Substitutions in a minibinder against a PASTA domain-containing protein

The surface covered by this binder consisted of one face of a helix, a neighbouring strand and the loops on either side of that strand. It belonged to our target, a PASTA domain-containing protein from Poaceae, and the binder was a 90-residue minibinder. All structures and binding effects here were predicted, not measured.

The target sequence: MPGPVPESWPGLIGTELNAAVQVISRERPDIRIARVLPPGEAPSPPPQDQERVIIYNDVGPVPNTWVVVAPAPYVG

The starting binder: DSDGSEFGMKLQPIFKVENANGKPTYVLIFSVPKGKKKKFRVTFLSDDGKPLASAEIEVDNLKPTAVAFFVDASKLPASPKLKYKIEFLN

In the starting model, the binder's fifth strand ran alongside the target, with A66, A68 and F70 making backbone hydrogen bonds to target V36, A34 and R32. Its first two strands met the target helix. Each round made substitutions in the template, meaning the best design so far.

1. We began with L to H at position 62, T to Y at position 65 and F to D at position 69; relative to the template, predicted binding deteriorated. Binder L62 had rested against target E41, T65 had hydrogen-bonded to target V36 and N57, and F69 had covered target I33. The variant could not be placed reliably, but a charge beside that isoleucine was one plausible cost.

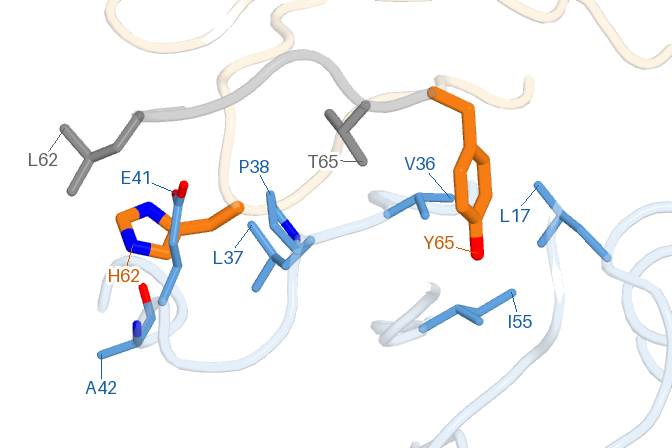
T to Y at position 65 and L to H at position 62, overlaid on the template's pose, with old side chains gray, new ones orange and target residues, including V36, P38 and E41, blue. Here and below, any dashes link polar atoms that lie close in one sampled model; some don't hold up in repeat predictions, and the text doesn't count them.

2. The variant with L to P at position 62 and A to P at position 68 was predicted to lose much of its affinity. Binder A68 had touched target V21 and paired with the backbone of target A34. Proline lacks an amide hydrogen and fits strands poorly, so it may have broken that pairing, although no dependable complex emerged and the loop substitution could also have contributed.

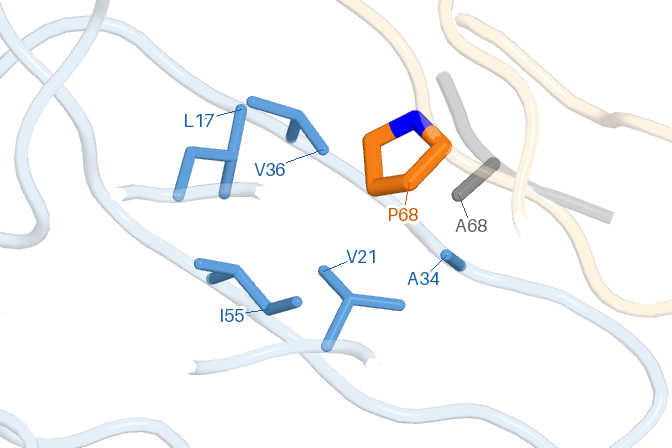
A to P at position 68, near target V21, A34 and V36.

3. With D to W at position 60 and V to D at position 67 in place, the binder underperformed the template in the prediction. Binder D60, on the fourth strand, had only grazed target E41, whereas V67 had lain against target I33. The new arrangement was uncertain, but aspartate probably suited both the strand and that hydrophobic neighbour less well.

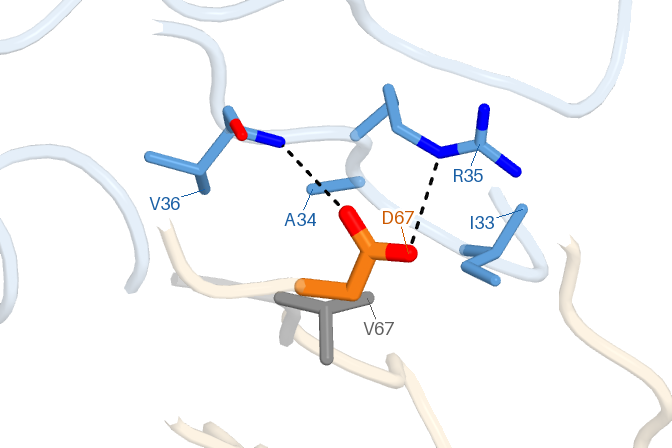
V to D at position 67, beside target I33 and R35.

4. After N to W at position 19 and I to F at position 29, predicted affinity sank below the template's. Binder N19, on the first strand, had met target P29, and I29, on the second, had met target N18. Both replacements were bulkier, so crowding was possible, though there was no trustworthy pose to confirm it.

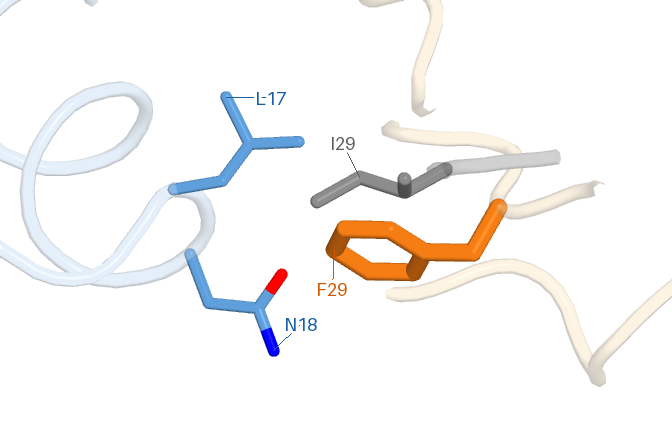
I to F at position 29, overlaid on the template's pose near target L17 and N18.

5. Computed affinity following N to Y at position 21, E to D at position 58 and A to G at position 68 turned out lower. The original residues had contacted target P29, R35, and V21 with A34, respectively. Glycine removed a methyl group and may have loosened the pairing strand, but the variant's contacts remained unresolved.

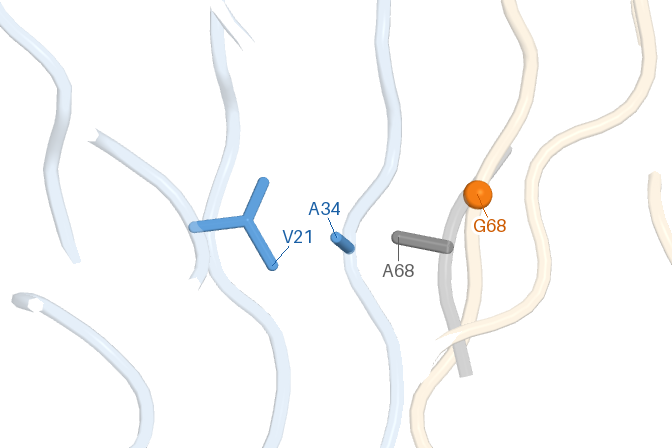
A to G at position 68, with target V21 and A34.

6. Next came N to V at position 21 and L to Y at position 62; predicted binding stayed about the same, and the template was retained. Of these two loop residues, the valine lost the contact with target P29, while the tyrosine still leaned on target E41 without the earlier hydrogen bond. Binder F70 gained contact with target I33 and A34, perhaps compensating.

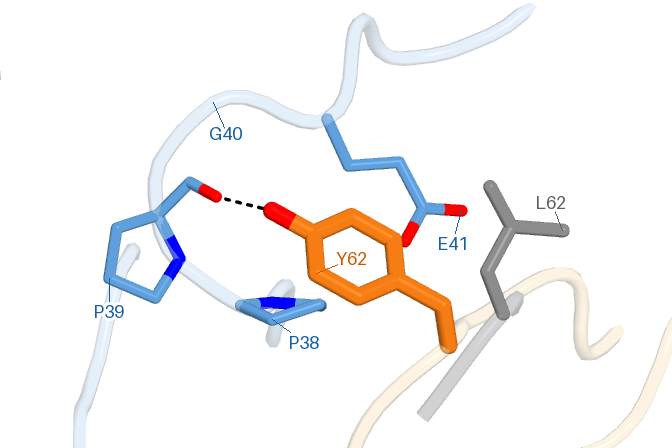
L to Y at position 62, beside the target loop from P38 to E41.

7. The variant carrying F to Q at position 15 and E to T at position 58 was expected to lose affinity. Binder F15 had lain across N18 and Q22 of the target helix, and E58 had made a backbone hydrogen bond to target R35. Losing the broad aromatic face may have mattered, though the new contacts could not be established.

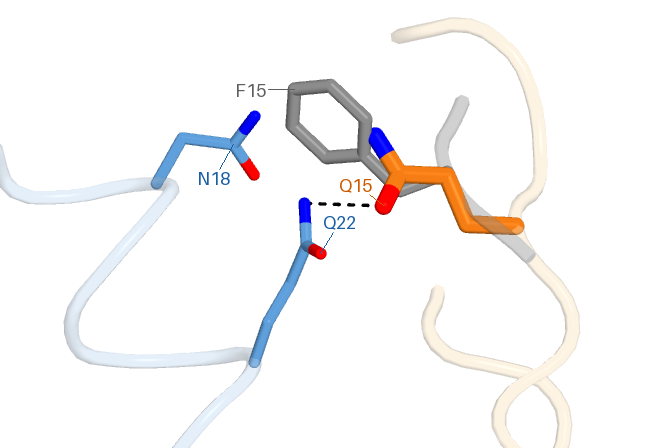
F to Q at position 15, with target N18 and Q22.

8. With V to H at position 27, K to F at position 63 and T to L at position 65, the modelled binder fell far short of the template. Binder V27 had touched target V21, and K63 target P38. No reliable placement was found. Possible costs included a polar ring beside the target valine and removal of the T65 hydroxyl, which had been bonding to target V36 and N57.

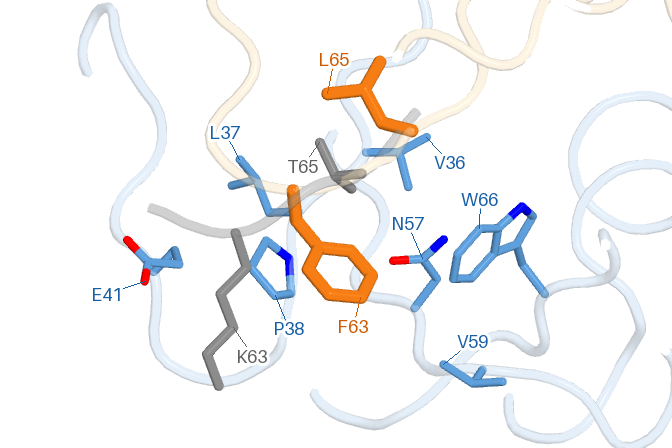
T to L at position 65 and K to F at position 63, near target V36, P38 and N57.

9. After E to Q at position 18, L to H at position 62 and F to Q at position 70, predicted affinity dropped far below the template's. Binder E18 had only brushed target R26, but F70 had nestled among target V21, S25, I31 and R32. Glutamine probably filled that site poorly, although an uncertain pose and simultaneous substitutions left the cause open.

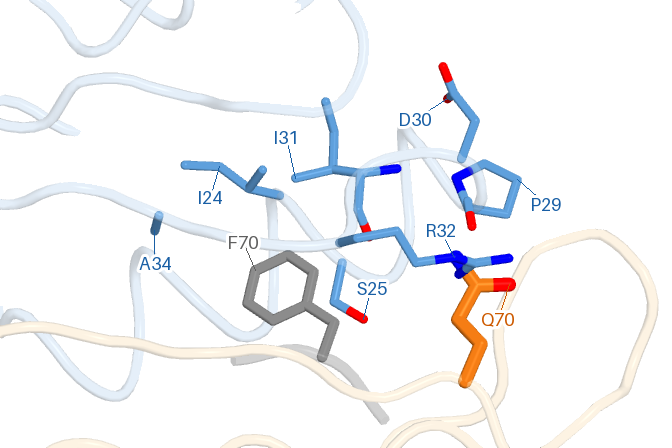
F to Q at position 70, overlaid on the template's pose near target S25, I31 and R32.

10. Computed affinity following E to K at position 18 and L to S at position 62 turned out much higher, and this variant became the template. Binder K18 remained marginal to target R26. S62 kept the backbone hydrogen bond to target E41 and added another, suggesting that a small hydroxyl suited this acidic neighbour. Nearby, binder E58 and D60 engaged target S44, and N61 bonded to target R35. Binder T65 lost its bond to target N57, and A68 its contact with target V21. Neither substitution was tested alone.

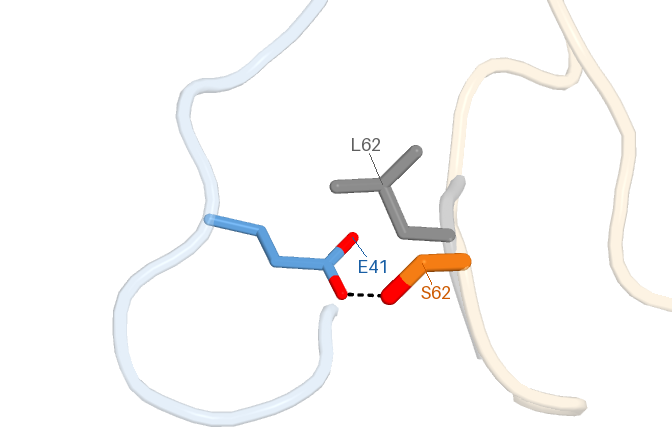
L to S at position 62, with target E41.

11. Then came P to S at position 13, V to A at position 27 and A to Y at position 66; predicted binding improved, and all three were carried forward. Binder Y66 preserved its backbone bonds and reached beyond target V36 to L17 and W66, plausibly burying more hydrophobic surface. Binder S13 and A27 only skimmed the target helix, though either might have helped indirectly. Binder E58 gained contact with target P45 while losing its bond to target R35.

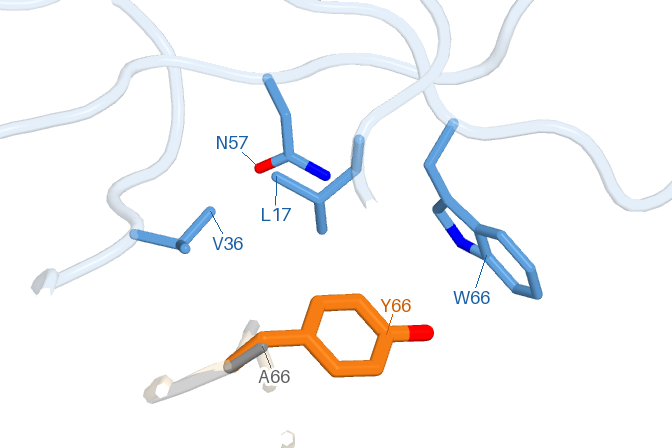
A to Y at position 66, among target L17, V36, N57 and W66.

12. The variant with V to M at position 32 and E to V at position 58 was predicted to lose affinity. Binder position 32, on the second strand, hardly reached target R35 either way. E58 had hydrogen-bonded to target S44 and lain against S44 and P45. The shorter, nonpolar valine kept only glancing contacts, which seemed the likelier explanation.

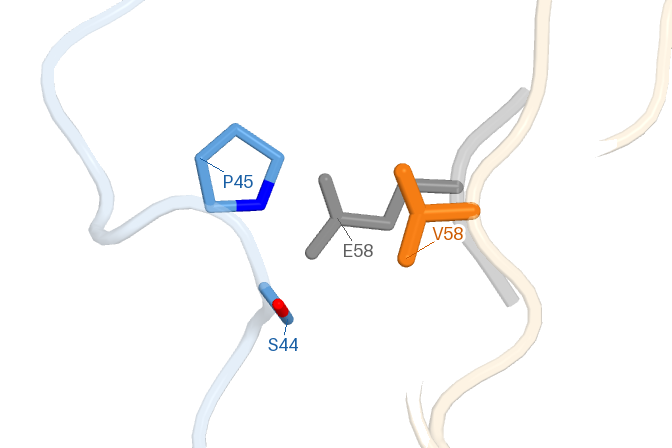
E to V at position 58, near target S44 and P45.

13. With S to T at position 13, A to F at position 27 and Y to V at position 66, the binder greatly underperformed the template in the prediction. Binder T13 made no lasting contact, while F27 pressed against target V21. V66 still paired with target V36 but lost target L17, W66 and the bond to R35. Strand pairing alone apparently could not replace the ring, though the bulk at position 27 may also have disturbed the fit.

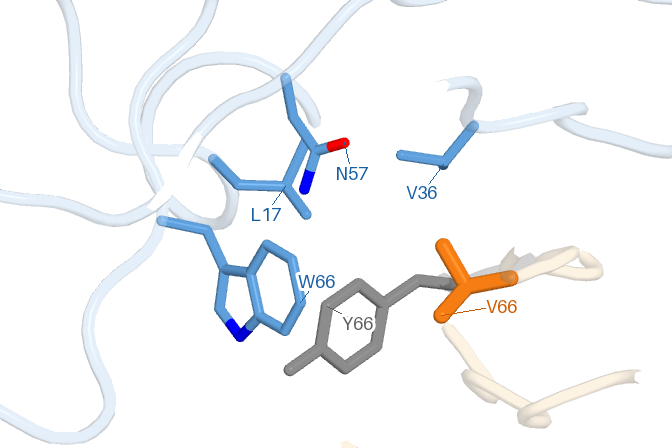
Y to V at position 66, with target L17, V36 and W66.

14. After F to N at position 15 and T to W at position 65, expected affinity sank below the template's. Yet binder N15 hydrogen-bonded to target N18 and Q22, and W65 spread across target V36, L37, P38, N57 and W66. Meanwhile, the threonine's bond to the target backbone vanished, binder Y66 lost target L17, and A68 lost target V21. The added contacts may have been worth less than those they displaced.

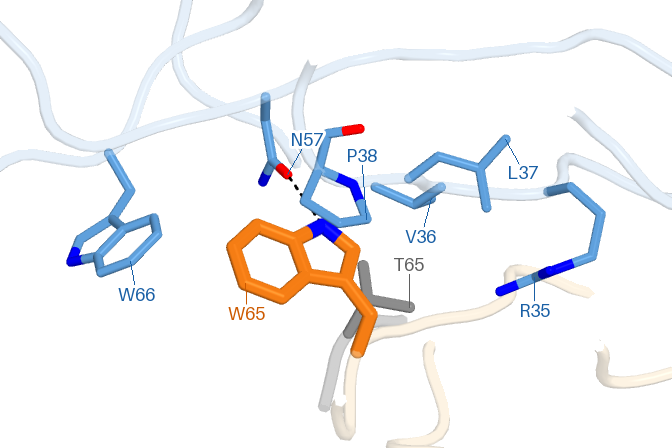
T to W at position 65, among target V36, P38, N57 and W66.

15. Computed affinity following K to F at position 63, V to I at position 67 and F to I at position 69 turned out much lower. Binder F63 still met target P38, and I67 reached target R35 as well as I33, but I69 largely withdrew from I33. That retreat and lost contacts elsewhere may have contributed, though they did not clearly explain so large a drop.

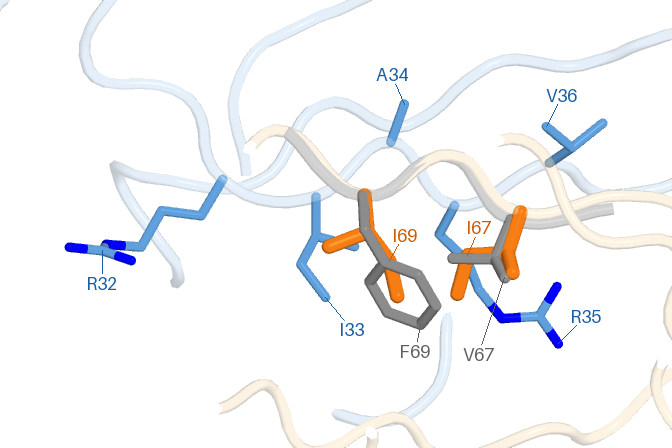
V to I at position 67 and F to I at position 69, along target R32 to V36.

16. We then had E to Q at position 58 and V to M at position 67; predicted binding deteriorated sharply. Binder Q58 kept a hydrogen bond to target S44 but no longer fitted closely against S44 and P45. M67 shifted from target I33 to R35. Either the looser loop contact or the loss of a branched, strand-favoring side chain could have been responsible.

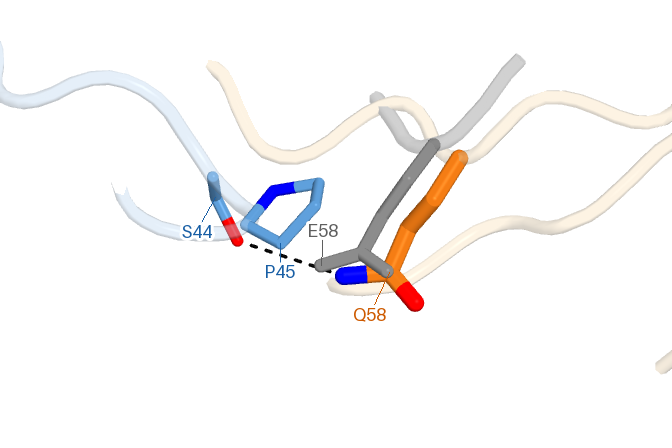
E to Q at position 58, beside target S44 and P45.

17. The variant with F to L at position 40 and I to V at position 57 was predicted to gain affinity, and became the template. Binder position 40, on the third strand, had no persistent target contact before or after. Position 57 switched from target R35 to I33, while binder V67 picked up R35. The smaller side chains may have let the sheet settle better, but their contributions could not be separated.

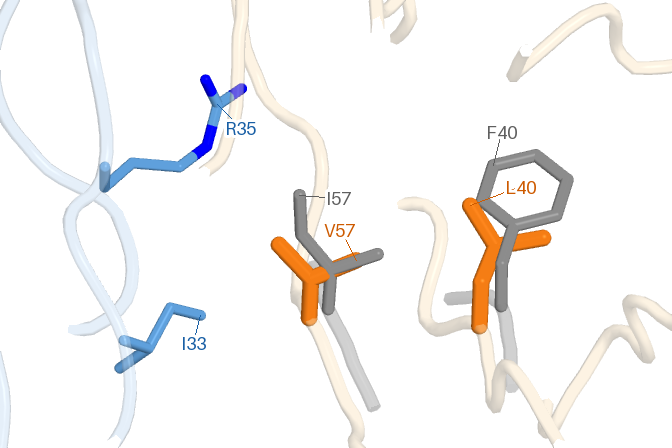
I to V at position 57 and F to L at position 40, with target I33 and R35.

18. With K to L at position 37 and F to Q at position 70, the modelled binder fell far behind the template. Binder K37, on the third strand, had hydrogen-bonded to target S44, which a leucine side chain could not do. F70 had bridged the target's helix and strand. As in round 9, glutamine here accompanied a large loss and an unresolved pose, implicating the ring without isolating it.

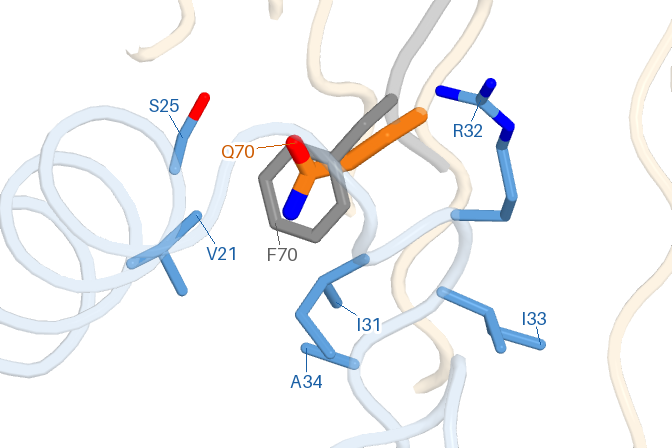
F to Q at position 70, overlaid on the template's pose near target V21, S25 and I31 to A34.

The best design overall came from round 17 and included the substitutions from rounds 10 and 11. It was predicted to bind far better than the start, with a confidently modelled interface.

Its sequence: DSDGSEFGMKLQSIFKVKNANGKPTYALIFSVPKGKKKKLRVTFLSDDGKPLASAEVEVDNSKPTYVAFFVDASKLPASPKLKYKIEFLN

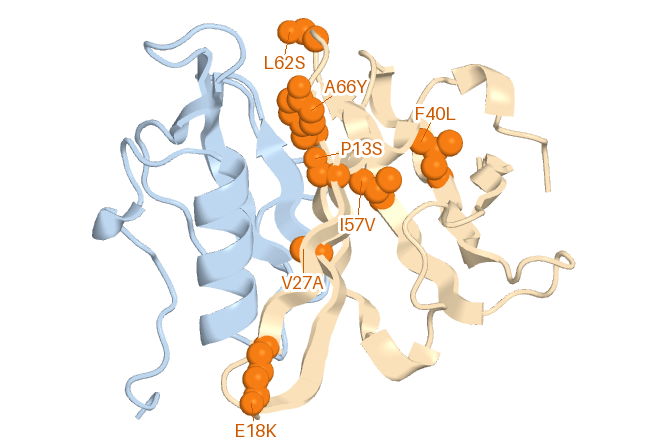
The whole final complex, with the target pale blue, the binder pale orange and side chains that differ from the start as orange spheres.

So what did this target want from a binder? Because substitutions always came in groups, the preferences remained inferences. The predictions favored an intact fifth strand, paired to the target backbone through binder positions 66, 68 and 70. Along it, they favored T65 for hydrogen bonding, an aromatic Y66 toward target L17 and V36, a small A68 by target V21, hydrophobic V67 and F69 around target I33, and F70 between helix and strand.

Around that core, they favored binder F15 against the helix, a compact V57 near target I33, a hydroxyl at position 62 for target E41, and E58 and K37 reaching target S44. They disfavored variants that put proline, glycine or aspartate into the pairing strand, removed the interface's aromatic rings, enlarged position 65 or replaced E58, even where new contacts appeared.